An antibody against this histidine kinase from Methylobacterium faces a mostly helical site where hydrophobic side chains lie among charged ones. It must cover the greasy surface without stripping water from charges that then find no partner.

Target sequence: MSVSDILNRACQSEGEEPAIVRLGHHAIELWRAAEEIGDPSLLAALRPLVEHIGRALARDVADEACMDDTLH

Starting antibody variable domains: VH: QVQLVQSGAEVKKPGASVKVSCKASGYTFIVSSMHWVRQAPGQGLEWMGYIGLFGGATSYHQNFKDRVTMTRDTSISTAYMELSRLRSDDTAVYYCARENLFFSAGDDKFIWGQGTTVTVSS VL: DIVMSQSPSSLSASVGDRVTITCKSSQSLDSYLDGDSDLAWYQQKPGKSPKLLIYWGSTLQSGVPDRFSGSGSGTDFTLTISSLQPEDFATYYCQQYYALWTFGQGTKLEIK

The two are predicted to dock like this:
Amino acid sequence: MSVSDILNRACQSEGEEPAIVRLGHHAIELWRAAEEIGDPSLLAALRPLVEHIGRALARDVADEACMDDTLH
Amino acid sequence: QVQLVQSGAEVKKPGASVKVSCKASGYTFIVSSMHWVRQAPGQGLEWMGYIGLFGGATSYHQNFKDRVTMTRDTSISTAYMELSRLRSDDTAVYYCARENLFFSAGDDKFIWGQGTTVTVSS
Amino acid sequence: DIVMSQSPSSLSASVGDRVTITCKSSQSLDSYLDGDSDLAWYQQKPGKSPKLLIYWGSTLQSGVPDRFSGSGSGTDFTLTISSLQPEDFATYYCQQYYALWTFGQGTKLEIK
Repeated sequence: MSVSDILNRACQSEGEEPAIVRLGHHAIELWRAAEEIGDPSLLAALRPLVEHIGRALARDVADEACMDDTLH
Repeated sequence: QVQLVQSGAEVKKPGASVKVSCKASGYTFIVSSMHWVRQAPGQGLEWMGYIGLFGGATSYHQNFKDRVTMTRDTSISTAYMELSRLRSDDTAVYYCARENLFFSAGDDKFIWGQGTTVTVSS
Repeated sequence: DIVMSQSPSSLSASVGDRVTITCKSSQSLDSYLDGDSDLAWYQQKPGKSPKLLIYWGSTLQSGVPDRFSGSGSGTDFTLTISSLQPEDFATYYCQQYYALWTFGQGTKLEIK
């Protein structure tokens, strides 16, 4: 399961999203906006921050996130 | 079990161009980039540049910036590297390598393609 | 470019030996946020693509035998093979990804 899958499911949870998961969502959106701008200096400055958050998520996230309709 | 599968070997003459493809099986990581690295026979690894897979931002090494173009087609999960004005010292194996900035346990930080041999000879 | 200096260039050792390979960078590779290093180690056998062994300086890639370990920080890094096996004959590269990627020149490990 990718970090993307975990973040998508967790952001559907009402009110109890762990702070690191919220931070992950914000980091993704920050990177997306910066890449759309296309400023190499901005992307270089953000890379350590985005990578740091990704490492924290990779270590701390146990798994199964919020349920979604997985099959029928 | 993401895999990167590259296009087949190429033989080119000096002055021509080559375009190497790198297709990902499996799904999109939300924050990842595709790097291109080459290796001349008996030599080490030489980084050429990258393309951001989300928004397409590129960064090229100074040695290649006037001859290389990196693109991607998100609809078929494929990245491309085109090198123009080939010369004999461009003979090398060309690798794509995906860097994941966000990944879960079981994902790889870096994933490499099998390599594409490009031979430039008269 | 961040220069990566790898030592030794080649090395012969016997099965069961402890082997160390060093890599020095021209500037710190430590993340300003968490102290992990943007340093990876690869094994490459002839005709094959590089195989990731270690990333973040000391994190072992899934599926890599635990006789491989990475250590160091700042500018000085070490790959250690605690008990050399016949399948460890290969060339080893360090790589920084703190900035635009650069690689060490490689260490060719030959088994006696």

All structures and binding effects described here are computed, not measured. Numbering is sequential along each chain and follows no antibody scheme.

## Candidate 1

Problem: Heavy-chain Gly52 grazes target Glu35, while heavy-chain Phe102 sits in a hydrophobic target patch including Leu7, Ile28 and Val50. What do G52A and F102T do together?

Solution: The predicted loss is large, and no reliable pose emerges. Threonine probably covers too little of the patch, though alanine may contribute.

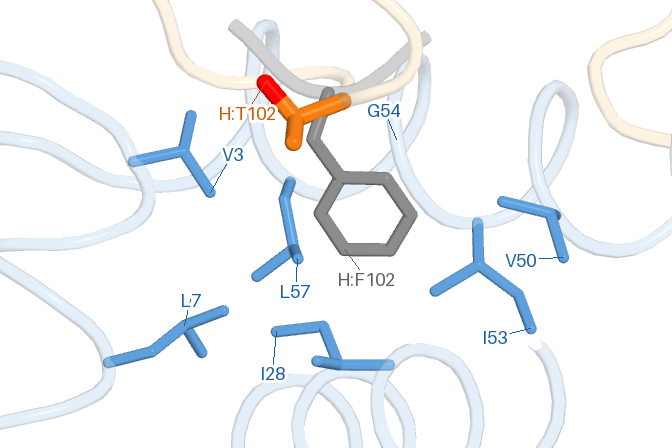
Heavy-chain F102T is overlaid on the earlier pose near target Leu7, Ile28 and Val50, with the old side chain gray, the new orange and target residues blue. Each close-up shows one of several predicted models, with close polar atoms joined by dashes; the text follows the consensus of the predictions, so the two can differ.

## Candidate 2

Problem: Light-chain Trp56 rests against target Arg55. What if W56E accompanies heavy-chain F102T at the hydrophobic patch?

Solution: The pair comes out behind the start in the prediction. The pose is uncertain, and losing either aromatic ring could be responsible.

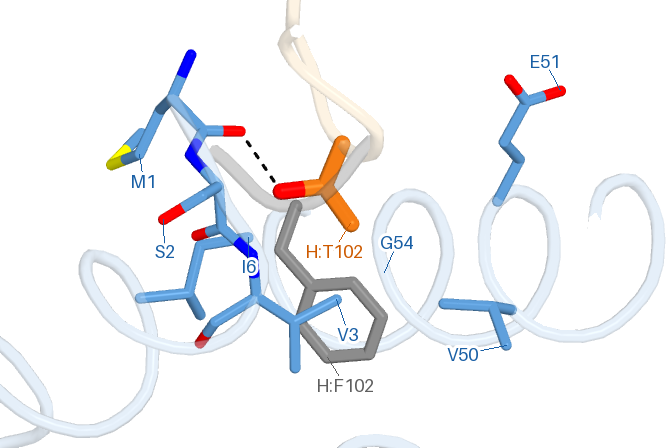
Heavy-chain F102T appears with target Val3, Ile6 and Val50.

## Candidate 3

Problem: Heavy-chain Phe102 reaches the patch from CDR-H3, that chain's third binding loop. How does F102W fare?

Solution: A predicted gain makes this the running best. Tryptophan keeps most of the packing, adds target Ala27 and hydrogen-bonds to the Val50 backbone. Its larger ring and NH donor probably both help.

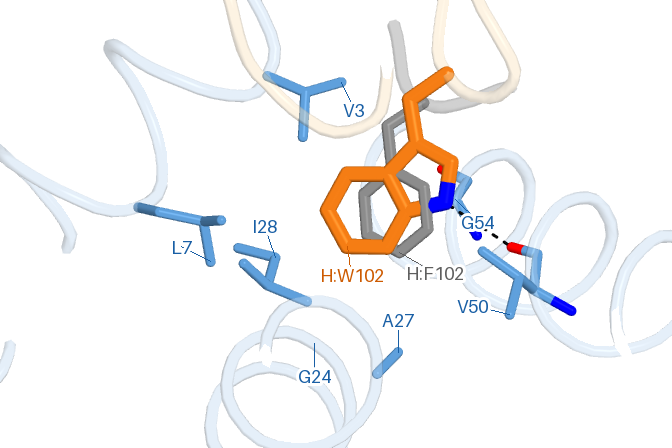
Heavy-chain F102W is shown among target Leu7, Ala27, Ile28 and Val50.

## Candidate 4

Problem: Light-chain Tyr98, in CDR-L3, lies against target Ala44. What follows from Y98W?

Solution: The calculation disfavors it. Tryptophan still meets only Ala44, while light-chain Leu33 loses target His52, suggesting that the bulk disturbs nearby packing.

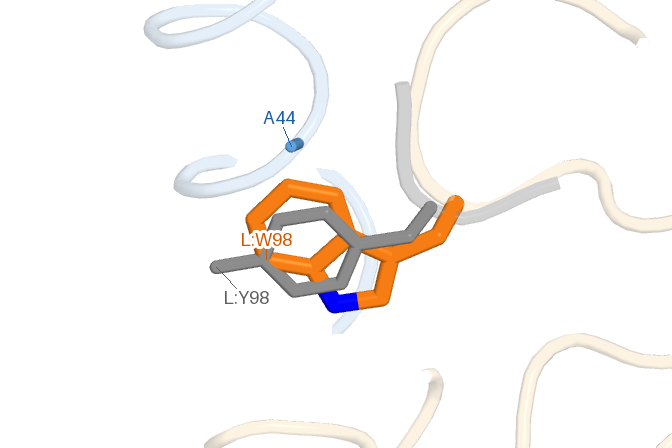
Light-chain Y98W is drawn beside target Ala44.

## Candidate 5

Problem: Heavy-chain Gly52, in CDR-H2, only brushes target Glu35. What does G52K do?

Solution: It falls far behind in the prediction, with no dependable pose. Although lysine could pair with glutamate, this loop may need glycine's small size or backbone freedom, which would also fit candidate 1.

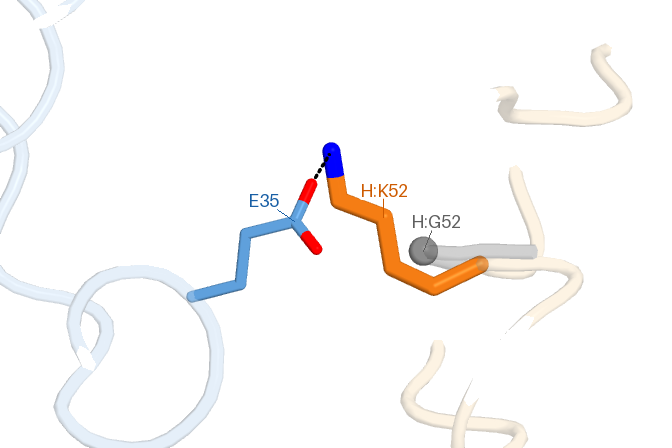
Heavy-chain G52K appears with target Glu35.

## Candidate 6

Problem: Light-chain Leu100 leans on target Pro40. What is the effect of L100Y?

Solution: The prediction is essentially unchanged, so leucine stays. Tyrosine keeps Pro40 and hydrogen-bonds to the target's Gly38 backbone, but lost heavy-chain contacts with target Ile28, Trp31 and Glu51 may offset this.

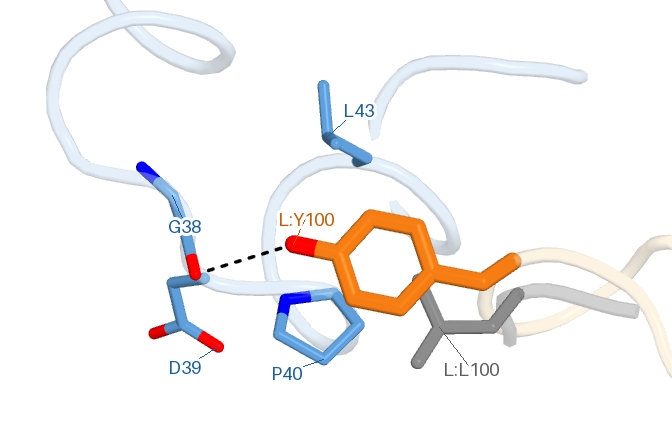
Light-chain L100Y is shown near target Gly38 and Pro40.

## Candidate 7

Problem: Heavy-chain Trp102 covers the patch and bonds to the target's Val50 backbone. How does W102Y compare?

Solution: The predicted effect is negative. Tyrosine bonds to the target's Gly24 backbone instead and loses Ala27 and Leu57, so a hydrogen bond apparently cannot replace coverage.

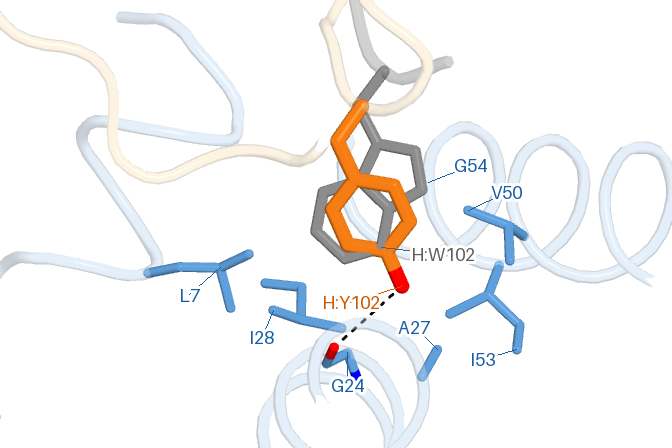
Heavy-chain W102Y sits among target Gly24, Ala27 and Val50.

## Candidate 8

Problem: Light-chain Ser31, in CDR-L1, scarcely reaches target Pro48. What happens with S31Y?

Solution: It is computed to be strongly unfavorable. Tyrosine packs against target Pro48 and Glu51 and hydrogen-bonds to the Pro48 and His52 backbones, contacts that do not explain the loss.

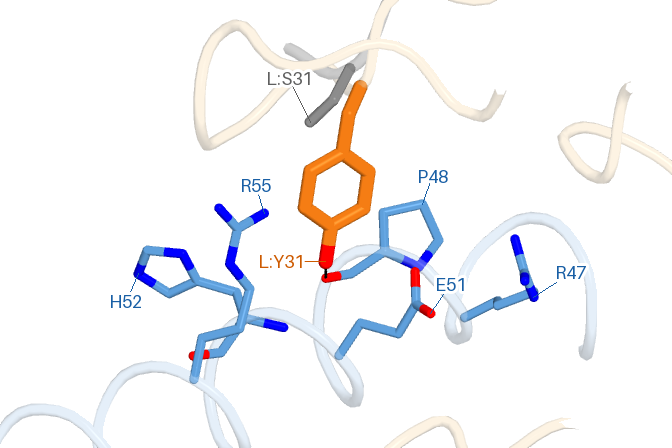
Light-chain S31Y is shown near target Pro48, Glu51 and His52, with the old binder overlaid on the new pose.

## Candidate 9

Problem: Heavy-chain Leu101 nestles among target Trp31, Arg47, Val50 and Glu51. What comes of L101V?

Solution: The result is a large predicted loss. No trustworthy pose forms; valine, shorter and branched nearer the backbone, plausibly cannot span this space.

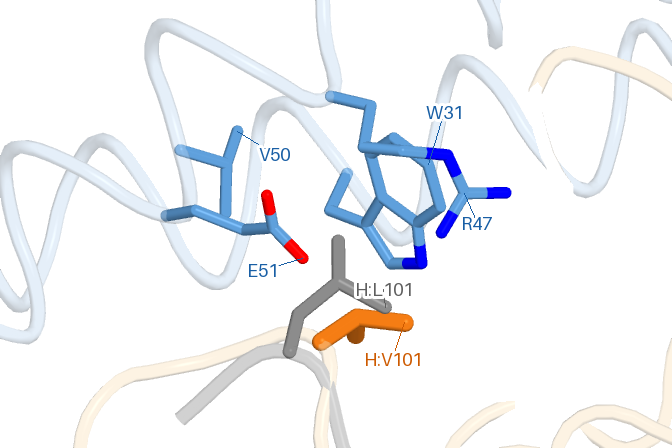
Heavy-chain L101V is overlaid on the earlier pose beside target Trp31, Arg47, Val50 and Glu51.

## Candidate 10

Problem: Light-chain Ser31 has only a glancing contact with target Pro48. How does S31I fare?

Solution: It comes out behind in the prediction. Isoleucine likewise just grazes Pro48, so contacts offer little explanation. Together with tyrosine, it suggests that bulk suits this position poorly.

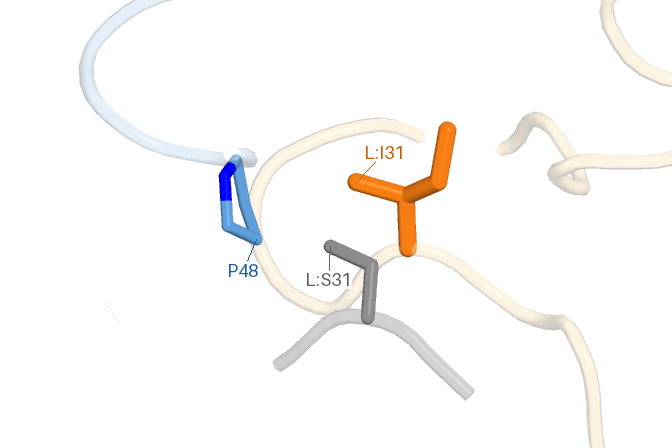
Light-chain S31I appears beside target Pro48.

## Candidate 11

Problem: Heavy-chain Trp102 fills the patch, and light-chain Ser31 skims target Pro48. What do W102F and S31A do together?

Solution: The calculation disfavors the pair. Phenylalanine lacks the bond to target Val50, and alanine makes no lasting contact. Candidate 3 points to the ring replacement as a cause, leaving alanine's effect unknown.

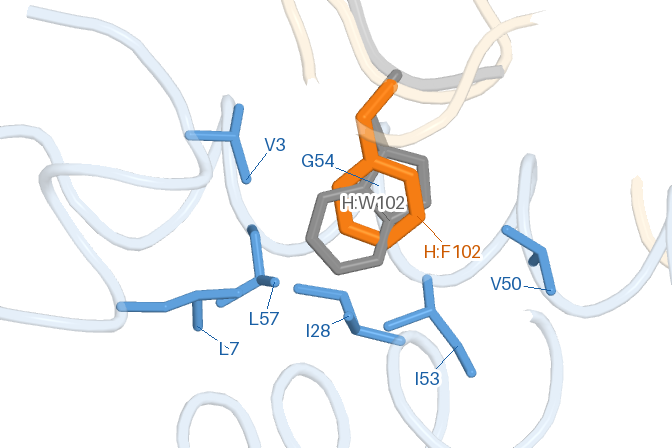
Heavy-chain W102F is drawn among target Leu7, Ile28 and Val50.

## Candidate 12

Problem: Heavy-chain Gly55, in CDR-H2, lightly touches target Arg32. What does G55S change?

Solution: The predicted effect is positive, and serine joins Trp102 in the running best. It packs against Arg32 and hydrogen-bonds to target Glu35, so a small hydroxyl seems to suit this charged surface.

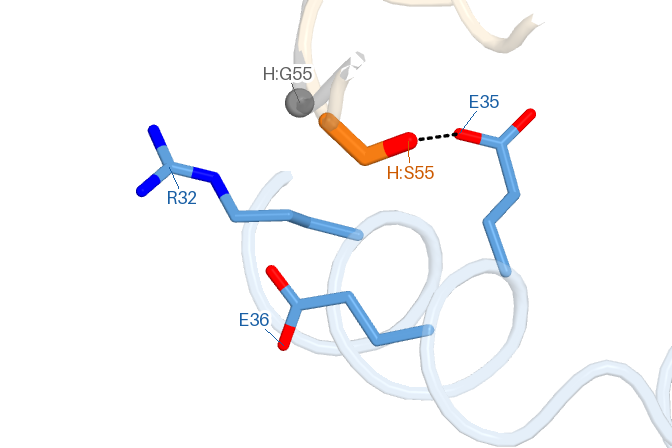
Heavy-chain G55S is shown with target Arg32, Glu35 and Glu36.

## Candidate 13

Problem: Heavy-chain Ser55 now contacts target Arg32 and Glu35. What about S55L?

Solution: The calculation strongly disfavors it. Leucine keeps the Arg32 packing but loses the hydrogen bond, probably crowding charged groups with a greasy side chain.

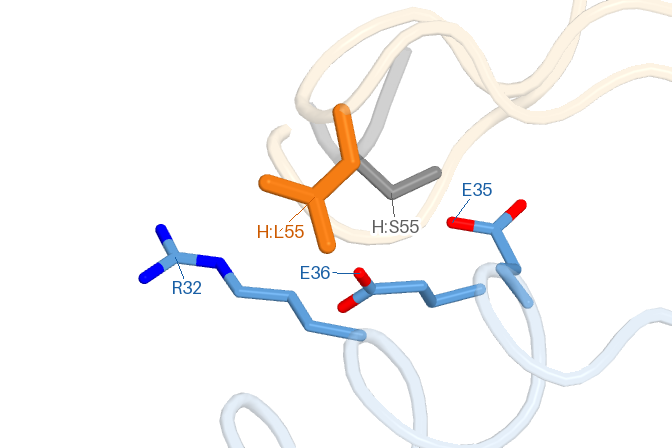
Heavy-chain S55L appears near target Arg32, Glu35 and Glu36.

## Candidate 14

Problem: Heavy-chain Phe54 lies against target Ile28 and Arg32, while light-chain Ala99 hardly reaches target Pro40. How do F54D and A99L fare together?

Solution: They come out ahead in the prediction, and both enter the running best. Aspartate forms a salt bridge with Arg32, and leucine packs against Pro40. Charge pairing, added packing or both could explain it, as neither replacement is tested alone.

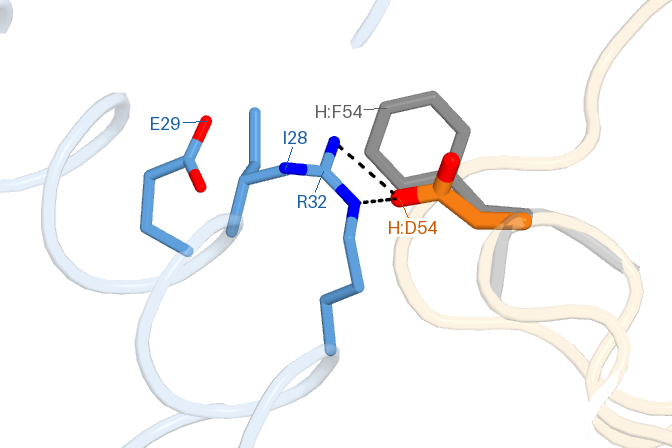
Heavy-chain F54D is drawn with target Ile28, Glu29 and Arg32.

## Candidate 15

Problem: Heavy-chain Ile30 touches target Ser4 and Ile28, and heavy-chain Leu101 spans target Trp31 to Glu51. What happens with I30L and L101I?

Solution: The pair is computed to be unfavorable. Leu30 keeps the same partners, but Ile101 loses Glu51, and light-chain Trp56 loses its hydrogen bond to that residue. Branching near the backbone may be the trouble, as with valine, though I30L could contribute.

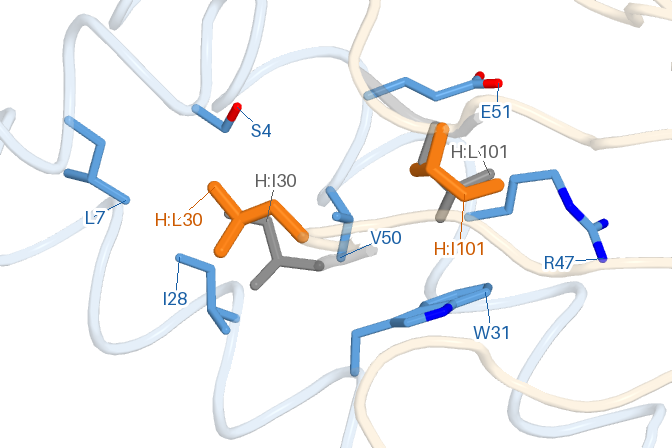
Heavy-chain L101I and I30L appear with target Ser4, Ile28, Trp31 and Glu51.

## Candidate 16

Problem: Heavy-chain Ser55, now beside Asp54, hydrogen-bonds to target Glu35. What does S55G do here?

Solution: It brings a predicted loss. Glycine merely brushes target Glu36, and light-chain Asp38 loses its salt bridge to target Arg47. Serine's hydroxyl again appears useful.

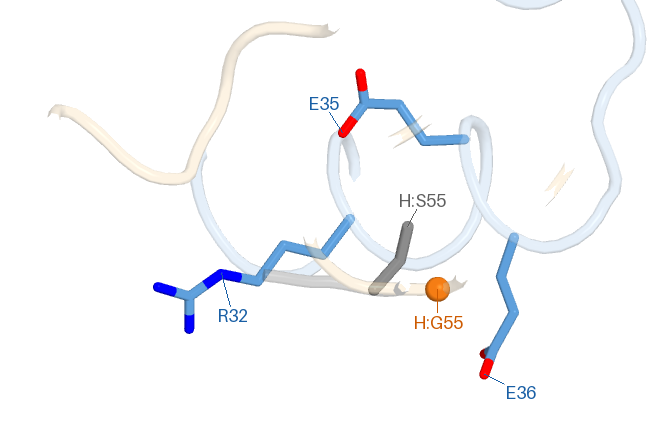
Heavy-chain S55G is shown near target Arg32, Glu35 and Glu36.

## Candidate 17

Problem: Light-chain Trp56 packs against target Glu51 and Arg55 and hydrogen-bonds to Glu51. How does W56Y compare?

Solution: The two are about level in the calculation, so tryptophan stays. Tyrosine hydrogen-bonds to both residues, but the Arg55 packing and that arginine's salt bridge with light-chain Asp34 disappear, perhaps an even trade.

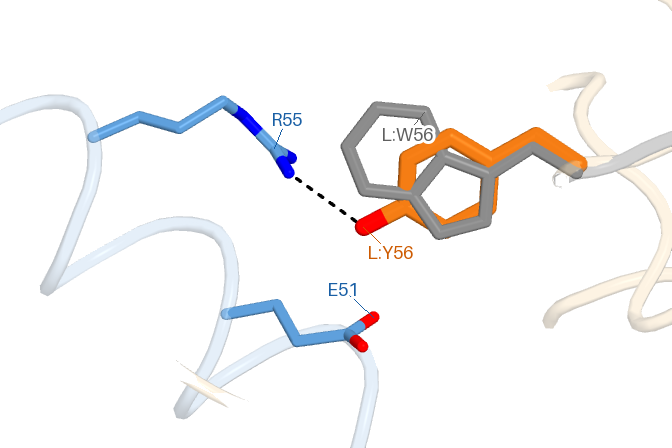
Light-chain W56Y appears beside target Glu51 and Arg55.

## What the predictions favor

The overall best is candidate 14, far ahead of the start in the prediction and with a confidently modelled interface. It carries heavy-chain F54D, G55S and F102W and light-chain A99L.

Its sequence: VH: QVQLVQSGAEVKKPGASVKVSCKASGYTFIVSSMHWVRQAPGQGLEWMGYIGLDSGATSYHQNFKDRVTMTRDTSISTAYMELSRLRSDDTAVYYCARENLWFSAGDDKFIWGQGTTVTVSS VL: DIVMSQSPSSLSASVGDRVTITCKSSQSLDSYLDGDSDLAWYQQKPGKSPKLLIYWGSTLQSGVPDRFSGSGSGTDFTLTISSLQPEDFATYYCQQYYLLWTFGQGTKLEIK

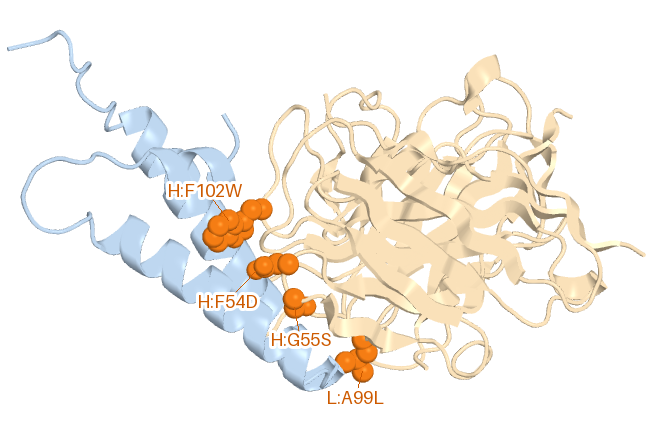
The final complex shows the target in pale blue and the binder in pale orange, with side chains that differ from the start as orange spheres.

The predictions favor a hydrophobic center built on CDR-H3. Heavy-chain position 102 does best with tryptophan, which covers the patch and bonds to the target's Val50 backbone, and position 101 with leucine, which reaches from target Trp31 to Glu51.

Around that center they favor polar partners, most clearly heavy-chain Ser55 for target Glu35. Heavy-chain Asp54 at target Arg32 and light-chain Leu99 at target Pro40 are supported only as a pair. The model also keeps salt bridges to target Arg47, Glu51 and Arg55, though the binder residues forming them are never varied. Tyrosine is tolerated at light-chain positions 56 and 100.

The calculations argue against smaller residues at heavy-chain 102, valine at 101, lysine at 52 and leucine at 55, and against bulk at light-chain 31 or tryptophan at light-chain 98. Extra contacts alone do not ensure better predicted binding.